User: The target is a ParA family protein from Streptomycetaceae, possibly a single domain of it: MASDDVTVPRQQPPPPSPEGDEGDVTVMGCLKGGSTKTTTTNYLAFVRAVVRKRLKGRDLPVKVIDADTVSQTTYSWFKKAKNAGVDYPLDVERYPFEDLGEYLAELRAEGYDVFVDVGGGNVALFHKALRQADRLVVPLSPSGLDVNRVEPTFSEAATVFDEHARGGFETYVLLSRKISDKQAREARDELAPLRFRGEPLPLLDTEVEQLIEYTRQLGKVPTNLDEYTKVWDEMMRAEARKRMAAKAVTR

The starting design is an 89-residue minibinder: GERREKVDEIRRLLRAMPLDPTAAQVAFEELADLPVDPDDADDRREYLEDAISVLEEMKEAFEAAPGGEEFAADAQDDIDFTKELLASV

Here is the predicted structure of the unmutated complex.
Amino acid sequence: MASDDVTVPRQQPPPPSPEGDEGDVTVMGCLKGGSTKTTTTNYLAFVRAVVRKRLKGRDLPVKVIDADTVSQTTYSWFKKAKNAGVDYPLDVERYPFEDLGEYLAELRAEGYDVFVDVGGGNVALFHKALRQADRLVVPLSPSGLDVNRVEPTFSEAATVFDEHARGGFETYVLLSRKISDKQAREARDELAPLRFRGEPLPLLDTEVEQLIEYTRQLGKVPTNLDEYTKVWDEMMRAEARKRMAAKAVTR
Amino acid sequence: GERREKVDEIRRLLRAMPLDPTAAQVAFEELADLPVDPDDADDRREYLEDAISVLEEMKEAFEAAPGGEEFAADAQDDIDFTKELLASV
Repeated sequence: MASDDVTVPRQQPPPPSPEGDEGDVTVMGCLKGGSTKTTTTNYLAFVRAVVRKRLKGRDLPVKVIDADTVSQTTYSWFKKAKNAGVDYPLDVERYPFEDLGEYLAELRAEGYDVFVDVGGGNVALFHKALRQADRLVVPLSPSGLDVNRVEPTFSEAATVFDEHARGGFETYVLLSRKISDKQAREARDELAPLRFRGEPLPLLDTEVEQLIEYTRQLGKVPTNLDEYTKVWDEMMRAEARKRMAAKAVTR
Repeated sequence: GERREKVDEIRRLLRAMPLDPTAAQVAFEELADLPVDPDDADDRREYLEDAISVLEEMKEAFEAAPGGEEFAADAQDDIDFTKELLASV
């Protein structure tokens, strides 16, 4: 097992967001390890750090937490880029520790947009992160989908939902590494019986293709964020609709 | 107020050359985040009417913009959804 070369103690949180707004915590989770979770984590963080920064006209405080106790792939991408002198827009920190929940709460309170990559099979860290999450994103490959390995992610997410710090988190399922529409349709059929808190799994309409460029990101800043921008935009539109619906209701 | 300022911001974004549909959508999401008085049906109705007005302007601008077809379709879906909300107030 690789030593924990990122055991540099948790750094002081950076200054609060200039906007004064609270931050945001997005957890990428799949208890079956490794598939597209790291890619999804990095790409969504790049969307925030590059695309949304451009739209806001200012730096956004975006942080990626690599909470993988085994592979640390997200942190390795960051280290490779920094060693190569790349102007890397993600602030990546390795934090696979028991107080992960407390740390995420601090970052959120300081205004960070936080993306958390929890290693496969680490139920304890998954729970700790989810208690602080604004949303859970579960990336799944349609190819070789195994329902019995997918189901535990949702059952474990359900067990902590009522323990959430702020009344719950949004959940999204992203089909990624899509080879064909047929495989994606078959995956949707296989997932159809699964439930999260009594409701069908919240599958995003946007699907991410299996593109060779996604596998070549180690040490690089992506040049094509189009599909993951659509993923982020779909989630944000869904959340805005919920806020709009709340406006119609009497208290 | 803050709601009117956000509406004005969206309208300025819709007049930008070139149009940035993502920027307009983000500003609309910020409008969705602004509060209403939940015990004042007139305030809830006014908010929803303002949202519909802005969404209709967004749809029109997106239809006219190169590559704006998906954004226009999304805006139409949001118009339909928001009109249903307004009818329920």

Where does it sit on the target?

Expert: Mostly along the target's C-terminal helix and tail, where basic R237, R241, R243 and K247 surround nonpolar M236, A240, M244, A245 and A248. Binder helices 2, 3 and 4 cover this stretch, while helix 2 and the loop before it also reach a second patch around target R54, L55 and K56. All structures and outcomes here come from computation, with no experimental measurement behind them. Each candidate is compared with the baseline, the best design so far.

User: What does Q25R do in binder helix 2?

Expert: Q25R ranks better and becomes the baseline. The glutamine only grazes target R237, whereas the arginine lies against it despite their shared charge. Binder D74 gains a backbone hydrogen bond to R237 and binder D78 a salt bridge, while binder E30 loses its bridge to target K56. The benefit may come from this fuller engagement of R237.

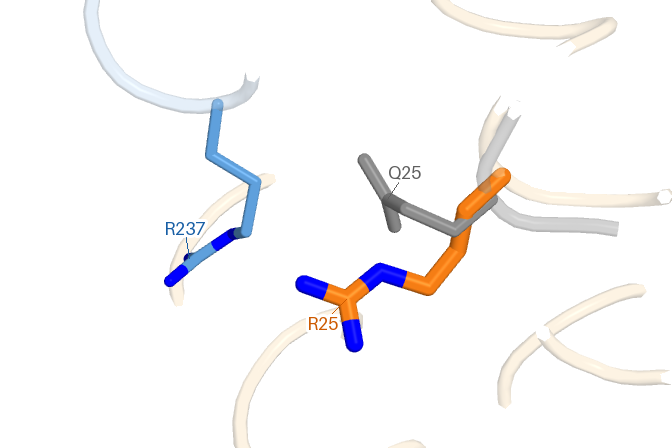
Q25R beside target R237, with the old side chain gray, the new one orange and the target's residues blue. Each close-up shows one of several predicted models, with close polar atoms joined by dashes; the text counts only contacts that most of the models share.

User: How about R44N in helix 3?

Expert: R44N is inferior by the score, so arginine stays. It hydrogen-bonds to the backbone of target A248 and rests against V249 and T250, while asparagine just brushes target K247. New contacts appear elsewhere, but apparently do not make up for the lost reach to the tail.

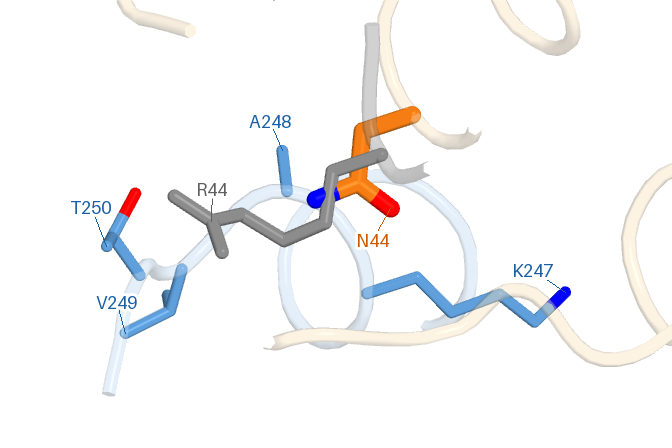
R44N with target K247, A248, V249 and T250.

User: What if F81A removes the aromatic ring from helix 4?

Expert: F81A ranks about the same and is not kept. Phenylalanine leans on target R241, which alanine hardly reaches, and binder D77 loses its backbone hydrogen bond to that arginine. Neither contact seems to contribute much.

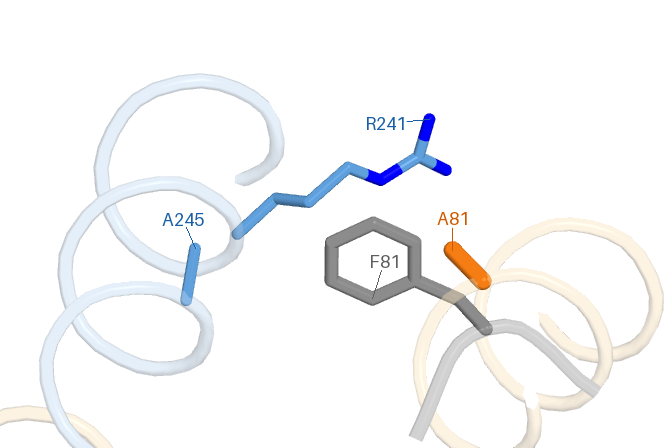
F81A near target R241 and A245.

User: And P38V, in the loop after helix 2?

Expert: P38V leaves the ranking essentially unchanged, and the baseline stands. Proline's backbone hydrogen bond to target T250 gives way to valine packing against R251. Target M244 gains binder F28 and T82 as neighbors but loses binder Y47, so the exchanges may cancel out.

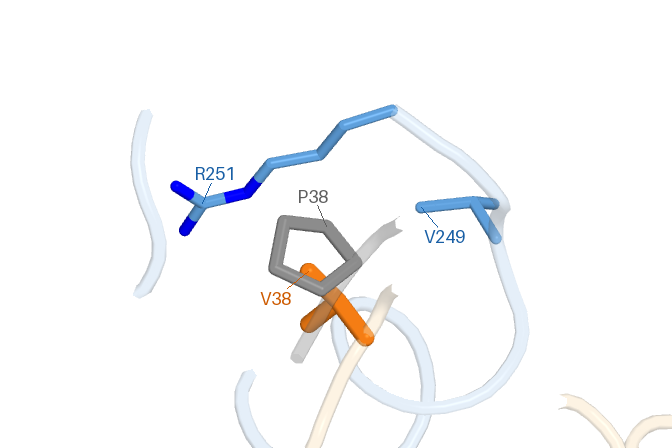
P38V alongside target V249 and R251.

User: How does E29Y fare in helix 2?

Expert: E29Y is superior by the score and is carried forward. Both side chains touch target M236, and the glutamate's backbone hydrogen bond to target R243 is absent in this candidate. Nearby, binder R25 gains a salt bridge with target D233, and binder F28 meets target A240. An uncharged ring plausibly suits this partly nonpolar face and helps its neighbors settle.

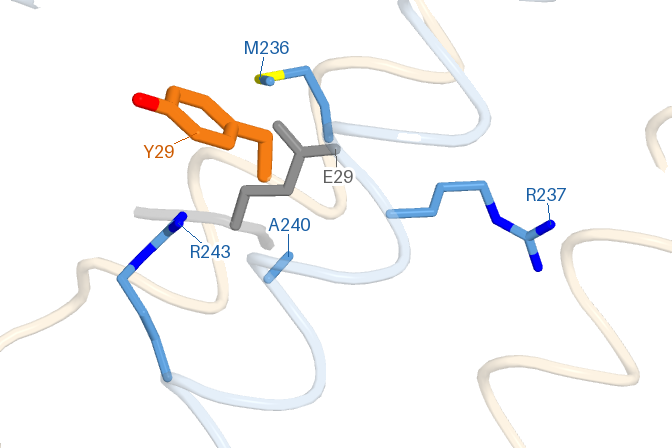
E29Y among target M236, R237, A240 and R243.

User: What comes of L85I in helix 4?

Expert: L85I ranks better and joins the baseline. Leucine touches target M244, A245 and A248, while isoleucine retains only A245, so the local contacts do not explain the gain. Shifts elsewhere may matter: binder E30 regains its bridge to target K56 and binder R44 bonds to the backbone of target K247, though some other contacts with K247 and A248 disappear.

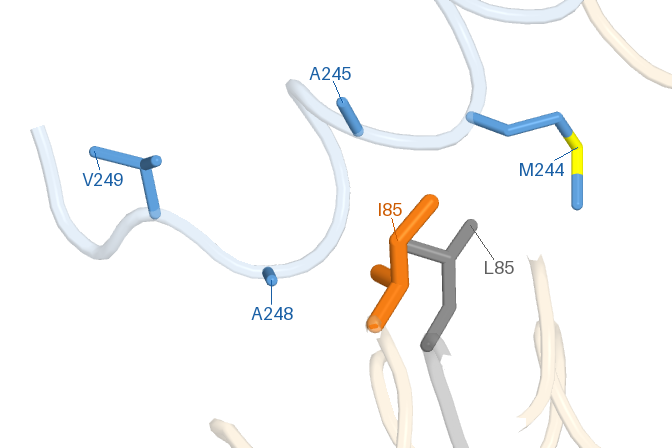
L85I with target M244, A245, A248 and V249.

User: Does L34Y, just past helix 2, change anything?

Expert: L34Y comes out roughly level, so leucine remains. The backbone hydrogen bond to target K247 is present with either residue. Tyrosine also touches target P18 and hydrogen-bonds to its backbone, but that extra reach brings no evident benefit.

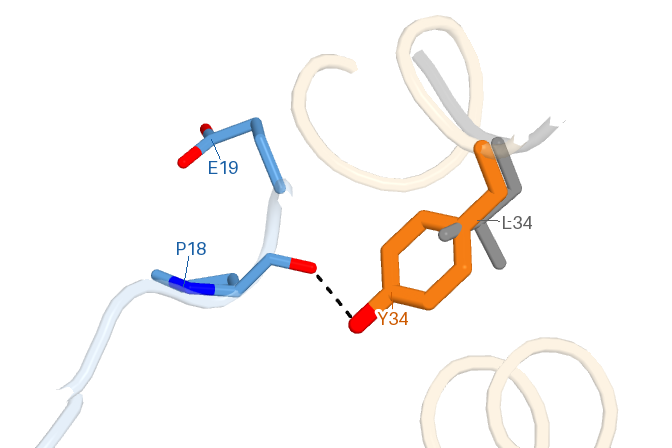
L34Y near target P18 and E19.

User: What happens with D78S in helix 4?

Expert: D78S ranks far worse and is dropped. Aspartate forms salt bridges with target R237 and R241, whereas the short, neutral serine makes only glancing contact with R241. Losing the negative charge between these arginines is the likely cost.

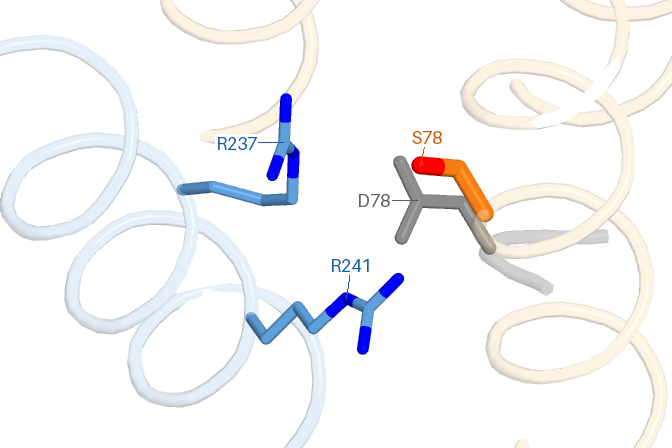
D78S facing target R237 and R241.

User: And D20I, in the loop before helix 2?

Expert: By the score, D20I is far inferior, and aspartate stays. Its salt bridge with target R54 is replaced by a faint touch from isoleucine, which cannot pair with a charge. That suggests the bridge is an important anchor at the second patch, although binder D33 also loses its packing against target R243.

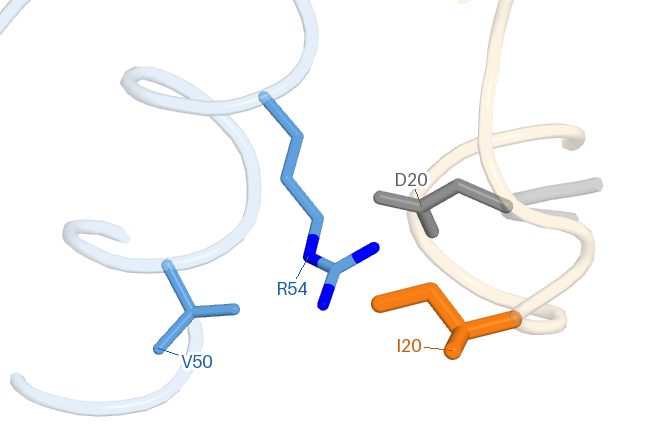
D20I near target V50 and R54, with the old binder laid onto the new pose.

User: What about D78E, which lengthens the acid at that helix 4 position?

Expert: D78E ranks far worse, leaving the baseline as it is. Glutamate bridges target R237 and R241 just as aspartate does, so these contacts alone do not explain the drop. Its extra methylene may disturb the surrounding fit, as binder F28 now meets R237 and binder R25 is no longer close to it. Taken with the serine swap, this suggests that both charge and length matter.

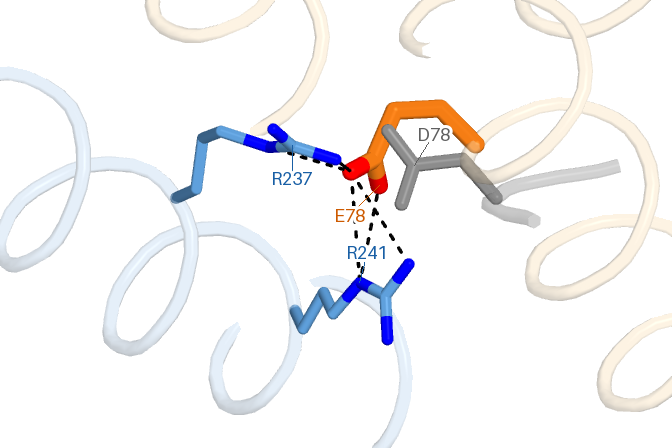
D78E with target R237 and R241.

User: How does reversing a charge with R25D turn out?

Expert: The R25D candidate is far inferior by the score and is set aside. Arginine bridges to target D233 while sitting near positive R237. Aspartate inverts that arrangement, bridging to R237 while pressing against negative D233. The bridges are evidently not interchangeable, perhaps because a long, flexible arginine accommodates a nearby like charge more easily.

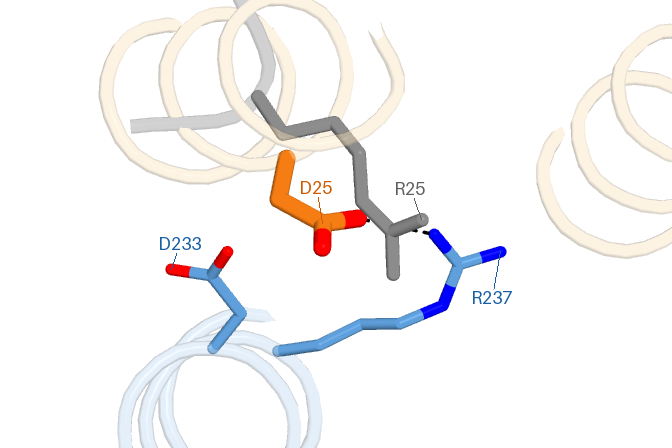
R25D beside target D233 and R237.

User: What does V26A do, one position along helix 2?

Expert: With V26A the design ranks better, making it the new baseline. Valine sits against target V51 and L55, and alanine only skims them. The sole addition elsewhere puts binder E2 near the similarly charged target D21, so the contacts offer no clear reason. A smaller side chain might let the helix seat more comfortably.

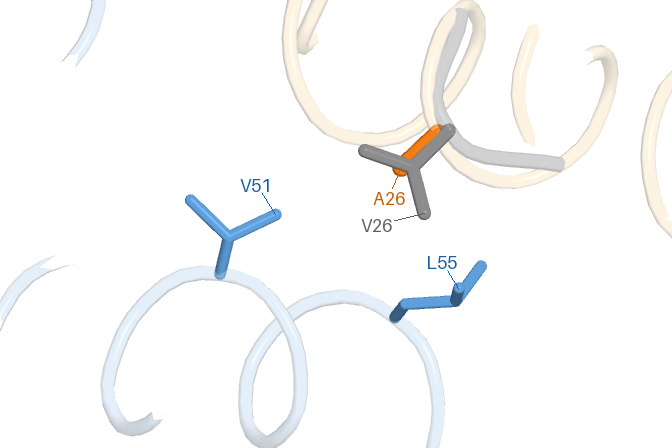
V26A opposite target V51 and L55.

User: And P38I, back in the loop after helix 2?

Expert: P38I effectively ties with the baseline and is not adopted. Proline now lies at the fringe of target V249, T250 and R251, while isoleucine makes closer contact with K247 and V249. As with valine, a branched nonpolar side chain against the tail seems to add little.

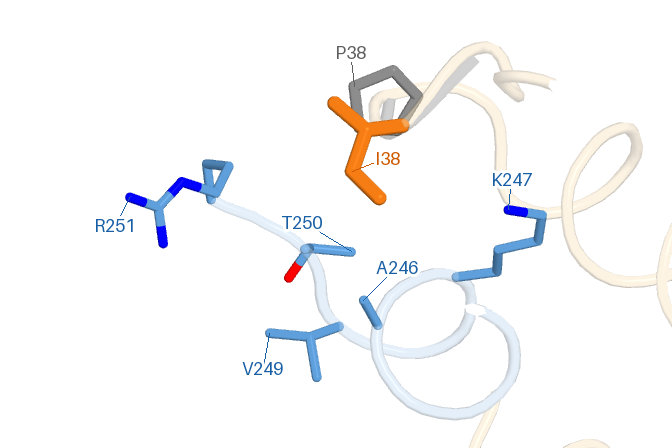
P38I with target A246, K247, V249, T250 and R251.

User: What is the effect of D33A at the end of helix 2?

Expert: D33A makes no appreciable difference to the ranking, so aspartate is retained. Alanine still touches target R243 but gives up the salt bridge. Binder D39 gains a bridge to target R251, so the original one may be either dispensable or compensated.

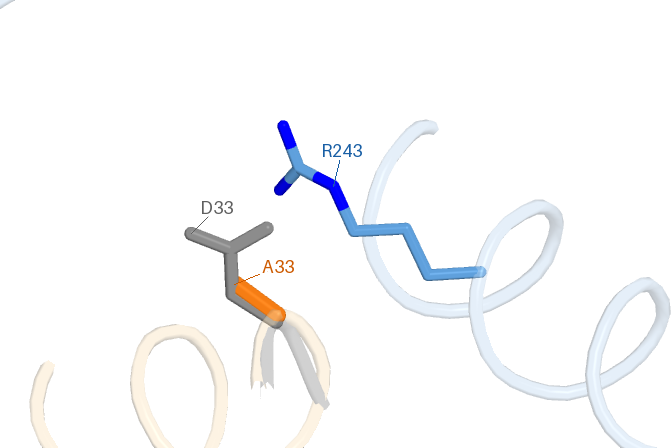
D33A next to target R243.

User: How about the neighboring swap, A32S?

Expert: A32S scores on a par with the baseline, which keeps alanine. Both residues nestle against target A240 and M244 and make a backbone hydrogen bond to K247. Serine adds a hydrogen bond to target R243, which may only repay the cost of taking its hydroxyl out of water.

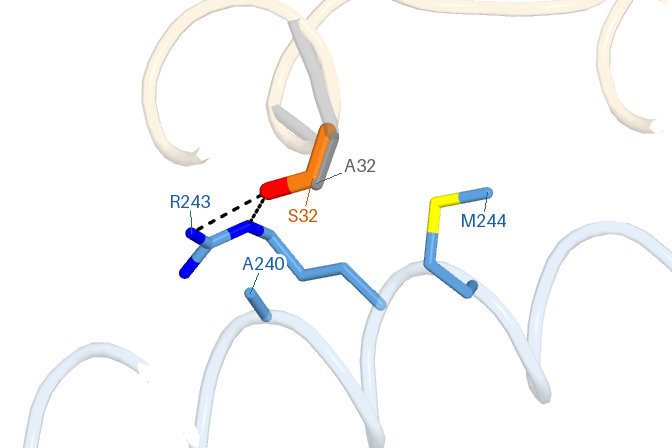
A32S among target A240, R243 and M244.

User: What does A51L do in helix 3?

Expert: A51L ranks far worse and is discarded. Either residue contacts target M244, but with leucine, binder A32 loses touch with target A240 and binder R44 trades its bond to the backbone of target K247 for one to T250. Binder F81 also closes in on M244. The added bulk probably crowds this area and displaces its neighbors.

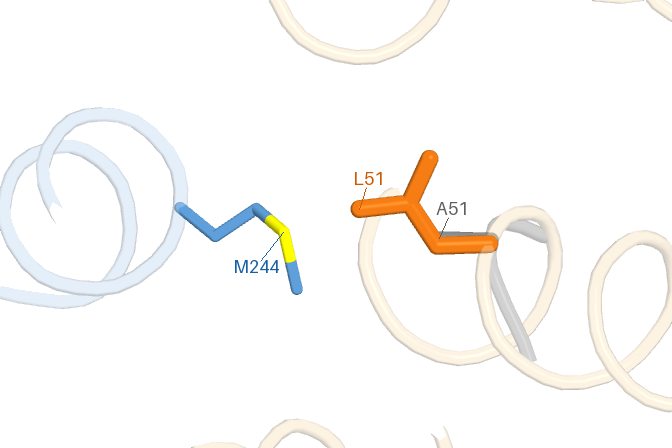
A51L against target M244.

User: Which design comes out best overall?

Expert: The one combining Q25R, E29Y, L85I and V26A: GERREKVDEIRRLLRAMPLDPTAARAAFYELADLPVDPDDADDRREYLEDAISVLEEMKEAFEAAPGGEEFAADAQDDIDFTKEILASV

It ranks far better than the start, and its interface is predicted with confidence. In this model, binder Y29 hydrogen-bonds to target D233, lies across M236, R237 and A240, and makes the backbone hydrogen bond to R243.

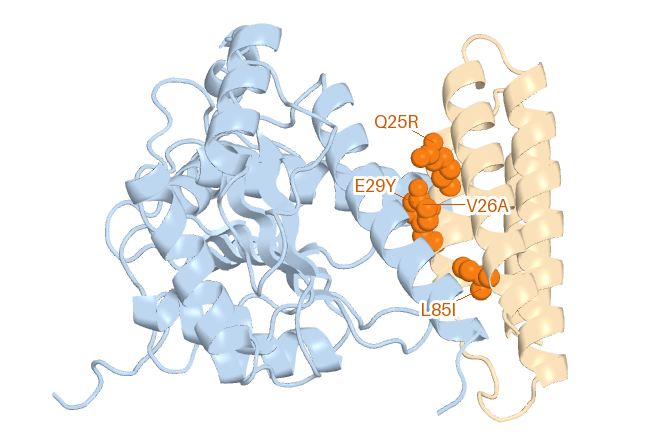
The final complex, with the target pale blue, the binder pale orange and the side chains that differ from the start as orange spheres.

User: What does this target want from a binder?

Expert: The predictions favor well-placed charges around a closely fitted nonpolar center. On the binder, that means aspartate at 78 for target R237 and R241, aspartate at 20 for target R54, arginine at 25 near target D233, and arginine at 44 reaching the end of the target's last helix. They also favor tyrosine at 29, isoleucine at 85, and small alanines at 26 and 51.

Binder positions 32, 33, 34, 38 and 81 tolerate the swaps tried, with no gain even where contacts are added. The changes to avoid, by these predictions, are removing the acid at 20 or 78, lengthening it at 78, reversing the charge at 25, putting a shorter neutral residue at 44, and adding bulk at 51 against target M244.